Mutating a minibinder against a phosphoribosyltransferase domain

The target, a phosphoribosyltransferase domain-containing protein from Alphaproteobacteria: MINIRTVGDMAATIARNLHRIDRSAFDVVVGLPRSGMLPASIIATHLQMPLADPAGYAAGIVHGRSGAPVARGDRVLLVDDSCNKGRAFARAVQLLPRGTKVIRLAIFGPYQVDPATVCDIWFEQVGGPRVFAWNWTKHIRLPRWGFDFDGVLCRDNLKVENDDGPRYLDFLANAEPLFLPTRAIGHIVTGRLERYRPQTEAWLRRHGVQYESLTMMPYATKAERMAAGNRGGWKAEQARRLGVEMFIESSAKQGAAIAREAGIPVFCTDTQEAIRCLA

The starting binder, 94 residues long: MFSNFSDNPENYEKFLTSYAKELKKIAKKKGKDDDDDDEEIVKLYMKELKRLEKKSKKELKENDDKKAKKFLKKLLKLLKALIKLIKTKFPEIL

This is the structural model for those sequences.
Amino acid sequence: MINIRTVGDMAATIARNLHRIDRSAFDVVVGLPRSGMLPASIIATHLQMPLADPAGYAAGIVHGRSGAPVARGDRVLLVDDSCNKGRAFARAVQLLPRGTKVIRLAIFGPYQVDPATVCDIWFEQVGGPRVFAWNWTKHIRLPRWGFDFDGVLCRDNLKVENDDGPRYLDFLANAEPLFLPTRAIGHIVTGRLERYRPQTEAWLRRHGVQYESLTMMPYATKAERMAAGNRGGWKAEQARRLGVEMFIESSAKQGAAIAREAGIPVFCTDTQEAIRCLA
Amino acid sequence: MFSNFSDNPENYEKFLTSYAKELKKIAKKKGKDDDDDDEEIVKLYMKELKRLEKKSKKELKENDDKKAKKFLKKLLKLLKALIKLIKTKFPEIL
């Protein structure tokens, strides 16, 4: 089972554990770029502490309120969003000046090693496979997932564009990309009708999306699709048939149906929330 | 509705090329600049490549179109080469 954490989950985990940070023990919060800056910024603002990245800290560049420069001190709370084998922390520590006192904090700690060997504090241990939703477009498991098209790979169509005619054809050809994966993906499952496969494949080719399968709805017309209903249920059926372990969906309503009927986690791009519908 | 590899040859050549590029990059940096995820990526990609090899063999057996068969044989050759690369460079994962 995929264990997903969202930005909302991260914020909640930080809030529940904020008391475990001894404000008197350090001078500055230093986040590991890029994604470690997310929790570092949350913590620094909650605690009203200065913020830096490792290279900036080493150069004496530390940001106070409204970005004002402040003295860096020599006691660092070093923050990353997740930790596995500790290599990111080890590399960051090597950038810090000699004599720097370091407390290593991972929001989501490792599960494959004793956390105490690679960090000093961890707020929540998350079992594998892990998905941190802020980084989903580069995830190593993308080939095993299902993906909606509209609202995920490209922007959603406007209501006026969904005319089953010239405006819709223009949308299919020219829709701006939204979240483009940086690795090959598995299975696109879209409410787009099969008759629009040439336009849909052309869009994927133009934007460099490599995929194993493209499953489109088999109805001849928009009216037939609307009369059939249950788009979420149809996507759930395809997700089961394709054996996907997770689904990226734009619609929370369809996402809830997929989670319930396929028994898999769903990340909803419209809400940036995960759905973990258990029987 | 199920996509066959031979229905979109350009996509599937690029699809496997993306696997090859990533595996070769990991192999090049092995033992020098390892990433925490490298072992897991290689394990996952080995499993995916074996599944894709099986799928391609089935499609080749069931497809009677001459052009599609030629493409599928090319695809299988690449899949086998990538599986061999993993076995050679990452024997500890097998």

The site on the target is rich in arginine and lies largely in loops. The binder's first helix runs along target residues Arg183, Ala184 and Gln210 to Glu212. Its second helix crosses Ile140 to Arg144 and also reaches Glu212, while the acidic loop between the helices faces the target's Asn84 to Arg87, with Arg91 nearby.

All the structures and effects described here are computed, not measured, with each design judged at its predicted interface. Every mutation is in the binder, and each mutant is made from and compared with the template, meaning the best design so far.

1. Where does the p.Lys47Glu mutant land relative to the template? Above it, in predicted binding. Lys47, in the binder's second helix, holds a positive charge close to the target's Arg144. Glutamate forms a salt bridge with that arginine instead, so the gain probably comes from exchanging repulsion for attraction. This mutant becomes the template.

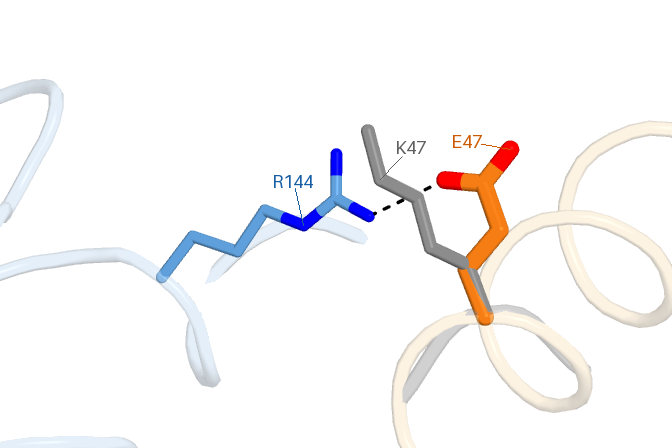
The p.Lys47Glu mutation beside target Arg144, with the old side chain in gray, the new one in orange and the target in blue. Only one of the repeated predictions is pictured each time, with dashes for its possible hydrogen bonds; a bond that most other predictions lack is treated as absent in the text.

2. Is the p.Ile41Leu mutant predicted to bind the target more weakly than the template, or more strongly? Probably neither; the predictions are roughly equal. Ile41, in the second helix, rests against the target's Ile140, and leucine does the same. The two side chains are equal in size and similarly hydrophobic, and moving the branch point brings no new contact here. The template keeps Ile41.

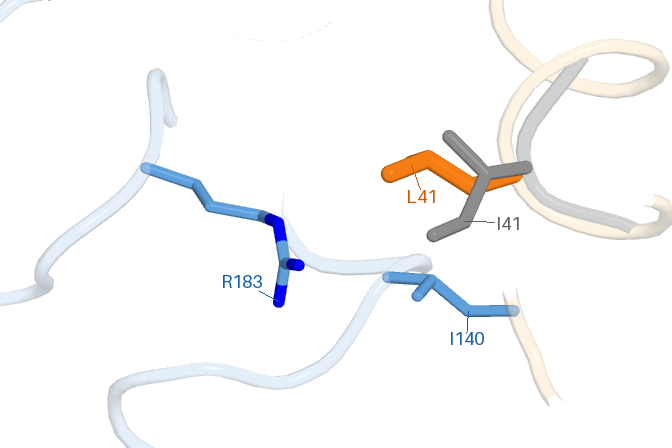
The p.Ile41Leu mutation, shown with target Ile140 and Arg183.

3. How does p.Arg51Lys change binding to the target? It erodes predicted binding severely. Arg51, further along the second helix, forms a salt bridge with the target's Glu212, whereas lysine finds no lasting partner. The first helix is affected too: Asn8 and Tyr12 lose their hydrogen bonds to target Tyr211 and the Glu212 backbone, and Phe15 leaves Gln210, although Ser18 and Tyr19 pick up contacts. Positive charge alone seems insufficient, perhaps because arginine reaches further and can engage a carboxylate through two nitrogens at once. Arg51 stays.

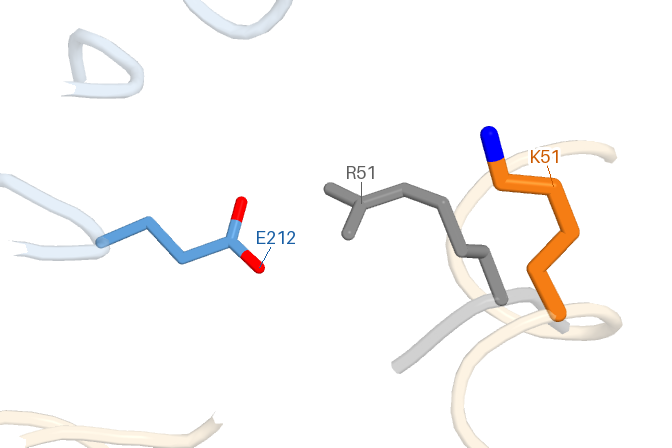
The p.Arg51Lys mutation, shown with target Glu212.

4. Is predicted binding enhanced by p.Asp35Tyr + p.Asp36Glu + p.Glu47Trp + p.Glu48Gln? No, it is expected to be greatly diminished, and the mutant cannot be placed reliably on the target. In the template's loop, Asp35 only grazes target Arg87 and Arg91, but Asp36 hydrogen-bonds to the backbone from Lys85 to Arg87 and pairs with Arg87's charge. In the second helix, Glu47 and Glu48 both form salt bridges with Arg144. Removing both charges while lengthening the closely fitted Asp36 plausibly undermines two separate anchors, though no single mutation can be blamed. The template stands.

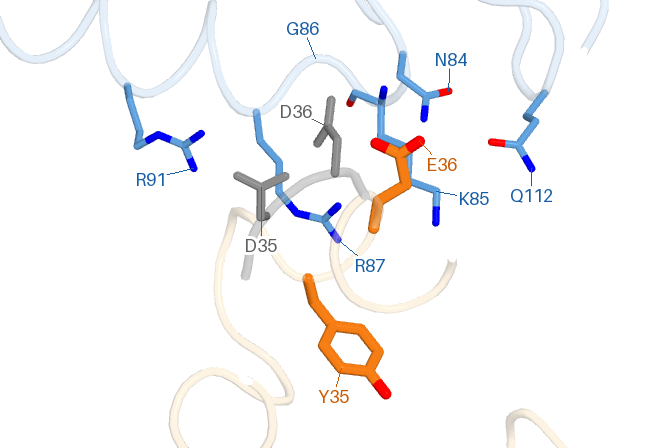
The p.Asp36Glu and p.Asp35Tyr mutations, laid onto the template's pose, with target Asn84, Lys85, Gly86, Arg87, Arg91 and Gln112.

5. Where does p.Lys14Glu + p.Ile41Met + p.Leu44Phe + p.Ile83Lys land relative to the template? On par, according to the prediction. In the second helix, Met41 keeps the contact with target Ile140 and adds Arg183, while Phe44 adds Pro143 to the Ile140, Arg141 and Arg144 that leucine touches. In the first helix, Glu14 largely gives up lysine's contact with Gln210. Position 83, in the third helix, stays clear of the target. Elsewhere, some first-helix contacts lapse and the binder's Arg51 comes near the like-charged Arg144. Gains and losses may cancel, and none of these mutations is kept.

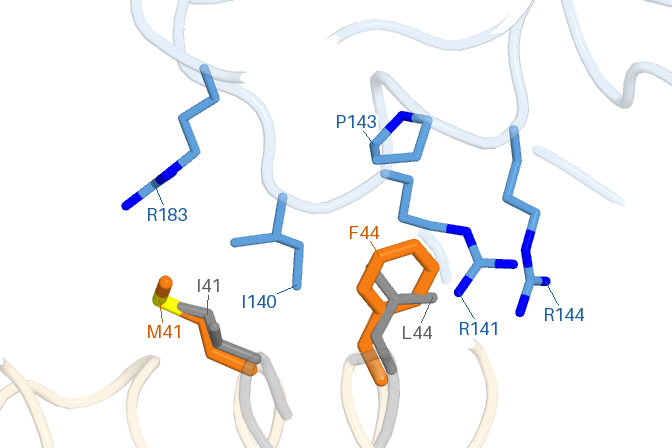
The p.Leu44Phe and p.Ile41Met mutations, shown with target Ile140, Arg141, Pro143, Arg144 and Arg183.

6. Would the p.Arg51Gln mutant be expected to bind more weakly than the template, or more strongly? Much more weakly, most likely: the prediction no longer settles on a trustworthy complex. Glutamine can donate hydrogen bonds, but it is shorter than arginine and uncharged, so it cannot reproduce the salt bridge to the target's Glu212. Taken with the lysine result, this suggests that the position needs arginine's shape as well as its charge. The template is unchanged.

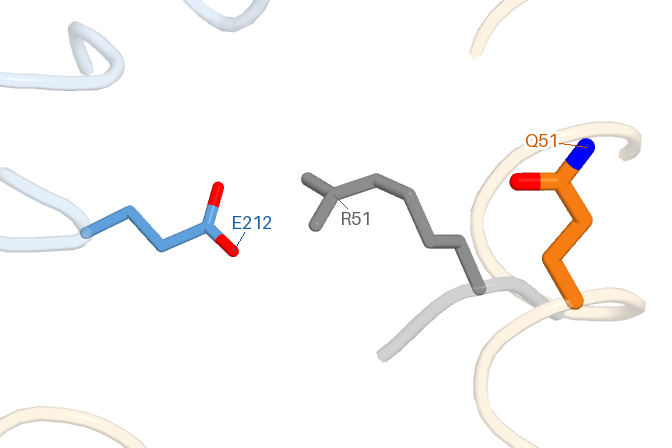
The p.Arg51Gln mutation, shown with target Glu212.

7. What does p.Glu22Arg do to binding? It erodes it, in the prediction. Glu22, in the first helix, lies against the target's Arg183 and forms a salt bridge with it. Arginine puts a positive charge beside that same residue, and more distant contacts with target Arg87, Pro143 and Glu212 also slip. This mirrors the first mutant, with attraction now traded for repulsion, which is the likely cause. Glu22 stays.

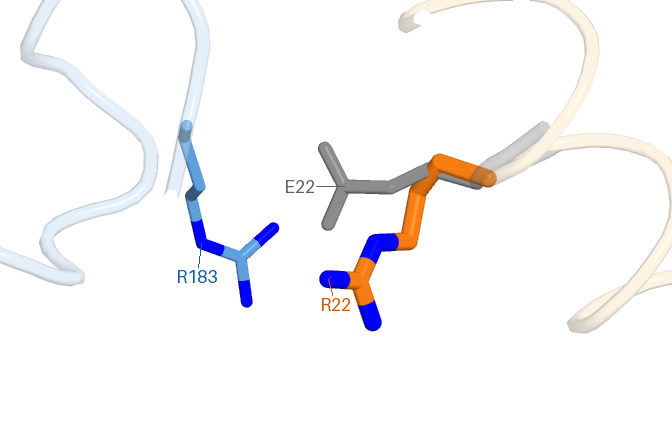
The p.Glu22Arg mutation, shown with target Arg183.

8. Is predicted binding enhanced by p.Phe15Tyr + p.Asp34Met + p.Leu44Val + p.Leu85Phe? Yes, it is modelled as enhanced. Tyr15, in the first helix, keeps phenylalanine's contacts with target Ala184, Gln210, Tyr211 and Glu212 and adds a hydrogen bond to the backbone of Ile185. In the loop, Met34 retains a backbone hydrogen bond to Arg91 but loses the contact with Arg87. The smaller Val44 only skims the target, and position 85, in the third helix, remains away from it. The binder's Asp35 also gains a salt bridge to Arg91 and Asp37 meets Ile140, while Asn8 loses its bond to Tyr211. This comparison cannot divide the credit, and all four mutations pass into the new template.

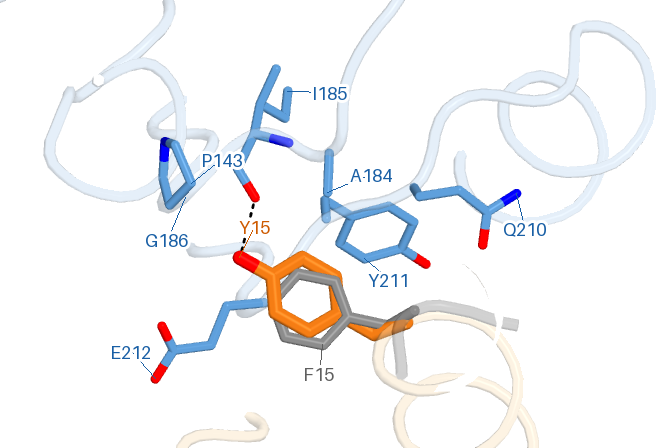
The p.Phe15Tyr mutation, shown with target Pro143, Ala184, Ile185, Gly186, Gln210, Tyr211 and Glu212.

9. Where does p.Asn11Glu + p.Asp33Glu + p.Asp37Glu + p.Tyr45Phe land relative to the template? Far below it, in predicted binding. Glu11, in the first helix, gains a salt bridge to target Arg205 but gives up asparagine's contact with Tyr211, including a hydrogen bond to its backbone. Glu37, in the second helix, adds a salt bridge to Arg183 while keeping the one to Lys138. Positions 33 and 45 have little contact before or after. The binder's Tyr12 also loses its bond to the Glu212 backbone, and Tyr19 leaves Ala184. A disturbed first helix may outweigh the new charge pairs, but the contacts do not clearly explain so large a drop. The template stands.

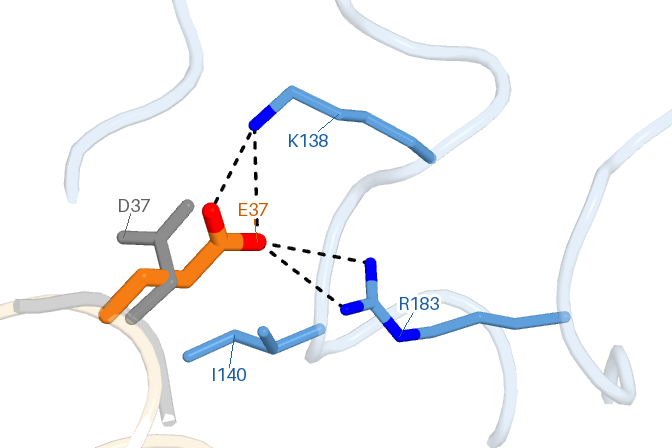
The p.Asp37Glu mutation, shown with target Lys138, Ile140 and Arg183.

10. Is the p.Asp35Thr mutant predicted to bind more weakly than the template, or more strongly? Probably neither; the two are modelled as about equal. The loop residue Asp35 forms a salt bridge with target Arg91, whereas threonine merely brushes Arg87 and Arg91. That bridge seems to be worth little, perhaps because water competes well for charges on a flexible loop. The template keeps Asp35.

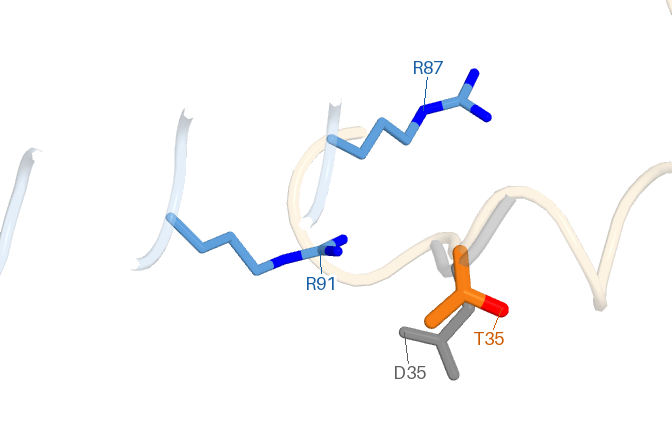
The p.Asp35Thr mutation, shown with target Arg87 and Arg91.

11. How does p.Tyr15Phe change binding? It erodes predicted binding. The ring still sits against target Ala184 and Gln210 to Glu212, but the hydrogen bond to the Ile185 backbone goes with the hydroxyl. Since this is the only mutation, it isolates the hydroxyl's value and suggests that tyrosine supplies at least part of the eighth mutant's gain. Tyr15 stays.

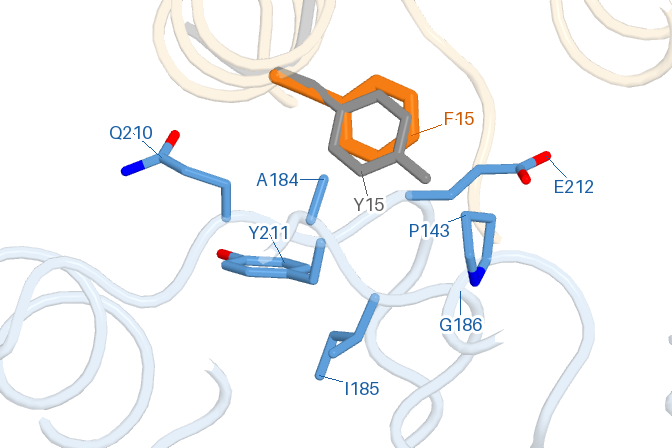
The p.Tyr15Phe mutation, shown with target Pro143, Ala184, Ile185, Gly186, Gln210, Tyr211 and Glu212.

12. Is predicted binding enhanced by p.Tyr15Glu? No, it is expected to be sharply diminished. Glutamate still touches target Ala184, Tyr211 and Glu212 and finds a hydrogen bond to the Tyr211 backbone, but it loses Gln210 and the bond to Ile185. The binder's Tyr12 and Leu52 also let go of Glu212. The drop exceeds that for phenylalanine, so the ring probably matters in its own right, and a carboxylate near Glu212 may add a penalty. Tyr15 again stays.

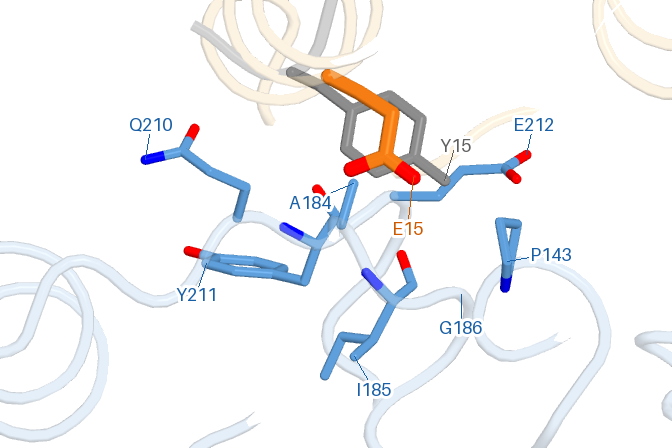
The p.Tyr15Glu mutation, shown with target Pro143, Ala184, Ile185, Gly186, Gln210, Tyr211 and Glu212.

13. Where does p.Ile41Leu land relative to the present template? Above it, the prediction says. Leucine keeps isoleucine's contact with target Ile140 and now also reaches Arg183. The same mutation makes no real difference in the second mutant, so its value appears to depend on the four mutations adopted since. Val44, one helical turn away, might leave room for a better fit, but that is untested. This mutant becomes the template.

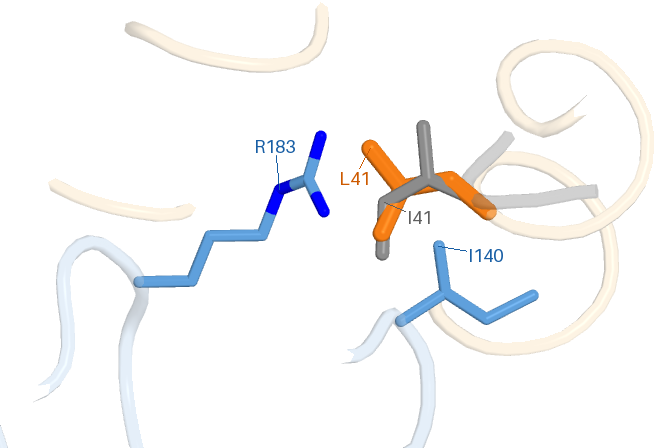
The p.Ile41Leu mutation, shown with target Ile140 and Arg183.

14. Would p.Glu22Tyr + p.Glu39Arg + p.Val44Lys + p.Tyr45Phe be expected to bind more weakly than the template, or more strongly? Far more weakly, the prediction suggests, with no dependable placement on the target. In the template, Glu22 pairs with target Arg183, and Glu39, in the second helix, pairs with Lys85 and Arg87. Val44 and Tyr45 make only glancing contact. The mutations remove both acids and introduce positive charges at positions facing Lys85, Arg87, Arg141 and Arg144. Charge mismatch is a reasonable inference, though the individual effects cannot be separated. The template stands.

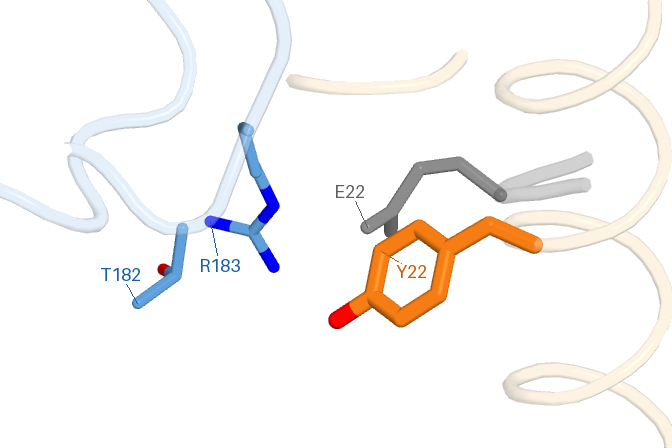
The p.Glu22Tyr mutation, laid onto the template's pose, with target Thr182 and Arg183.

The best design is therefore the thirteenth mutant, which differs from the start by p.Phe15Tyr + p.Asp34Met + p.Ile41Leu + p.Leu44Val + p.Lys47Glu + p.Leu85Phe. Its interface is modelled with confidence, and its predicted binding is far better than the starting binder's.

Its sequence: MFSNFSDNPENYEKYLTSYAKELKKIAKKKGKDMDDDDEELVKVYMEELKRLEKKSKKELKENDDKKAKKFLKKLLKLLKALIKFIKTKFPEIL

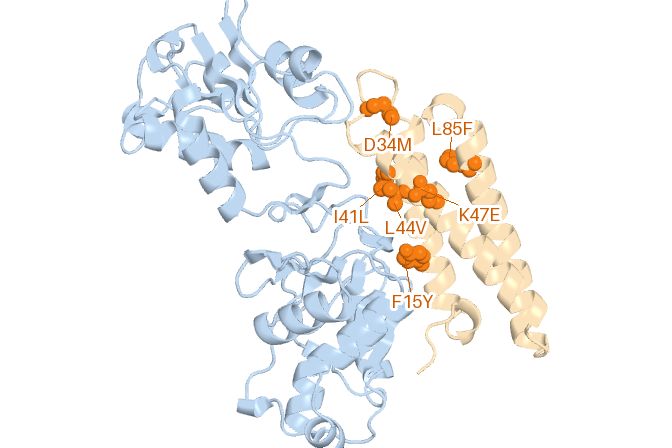
The whole final complex, with the target in pale blue, the binder in pale orange and the side chains that differ from the start as orange spheres.

Against this target, the predictions favor a binder with acids facing the basic residues: Glu47 at target Arg144 and Glu22 at Arg183. Glu48, Asp36 and Glu39 continue that pattern at Arg144 and at Lys85 to Arg87, although they are tested only in combinations. The target's Glu212 calls for arginine at binder position 51, where neither lysine nor glutamine will serve. Position 15 is best filled by tyrosine, with its ring against Ala184 and Gln210 to Glu212 and its hydroxyl bonded to the Ile185 backbone. Position 41 suits a hydrophobic side chain against Ile140, preferably leucine in the final setting, while position 35 can do without its charge.

The predictions disfavor positive charges beside the target's arginines, an acid in place of the ring at position 15 and, more tentatively, giving up the first helix's hydrogen bonds to the target backbone in exchange for extra salt bridges.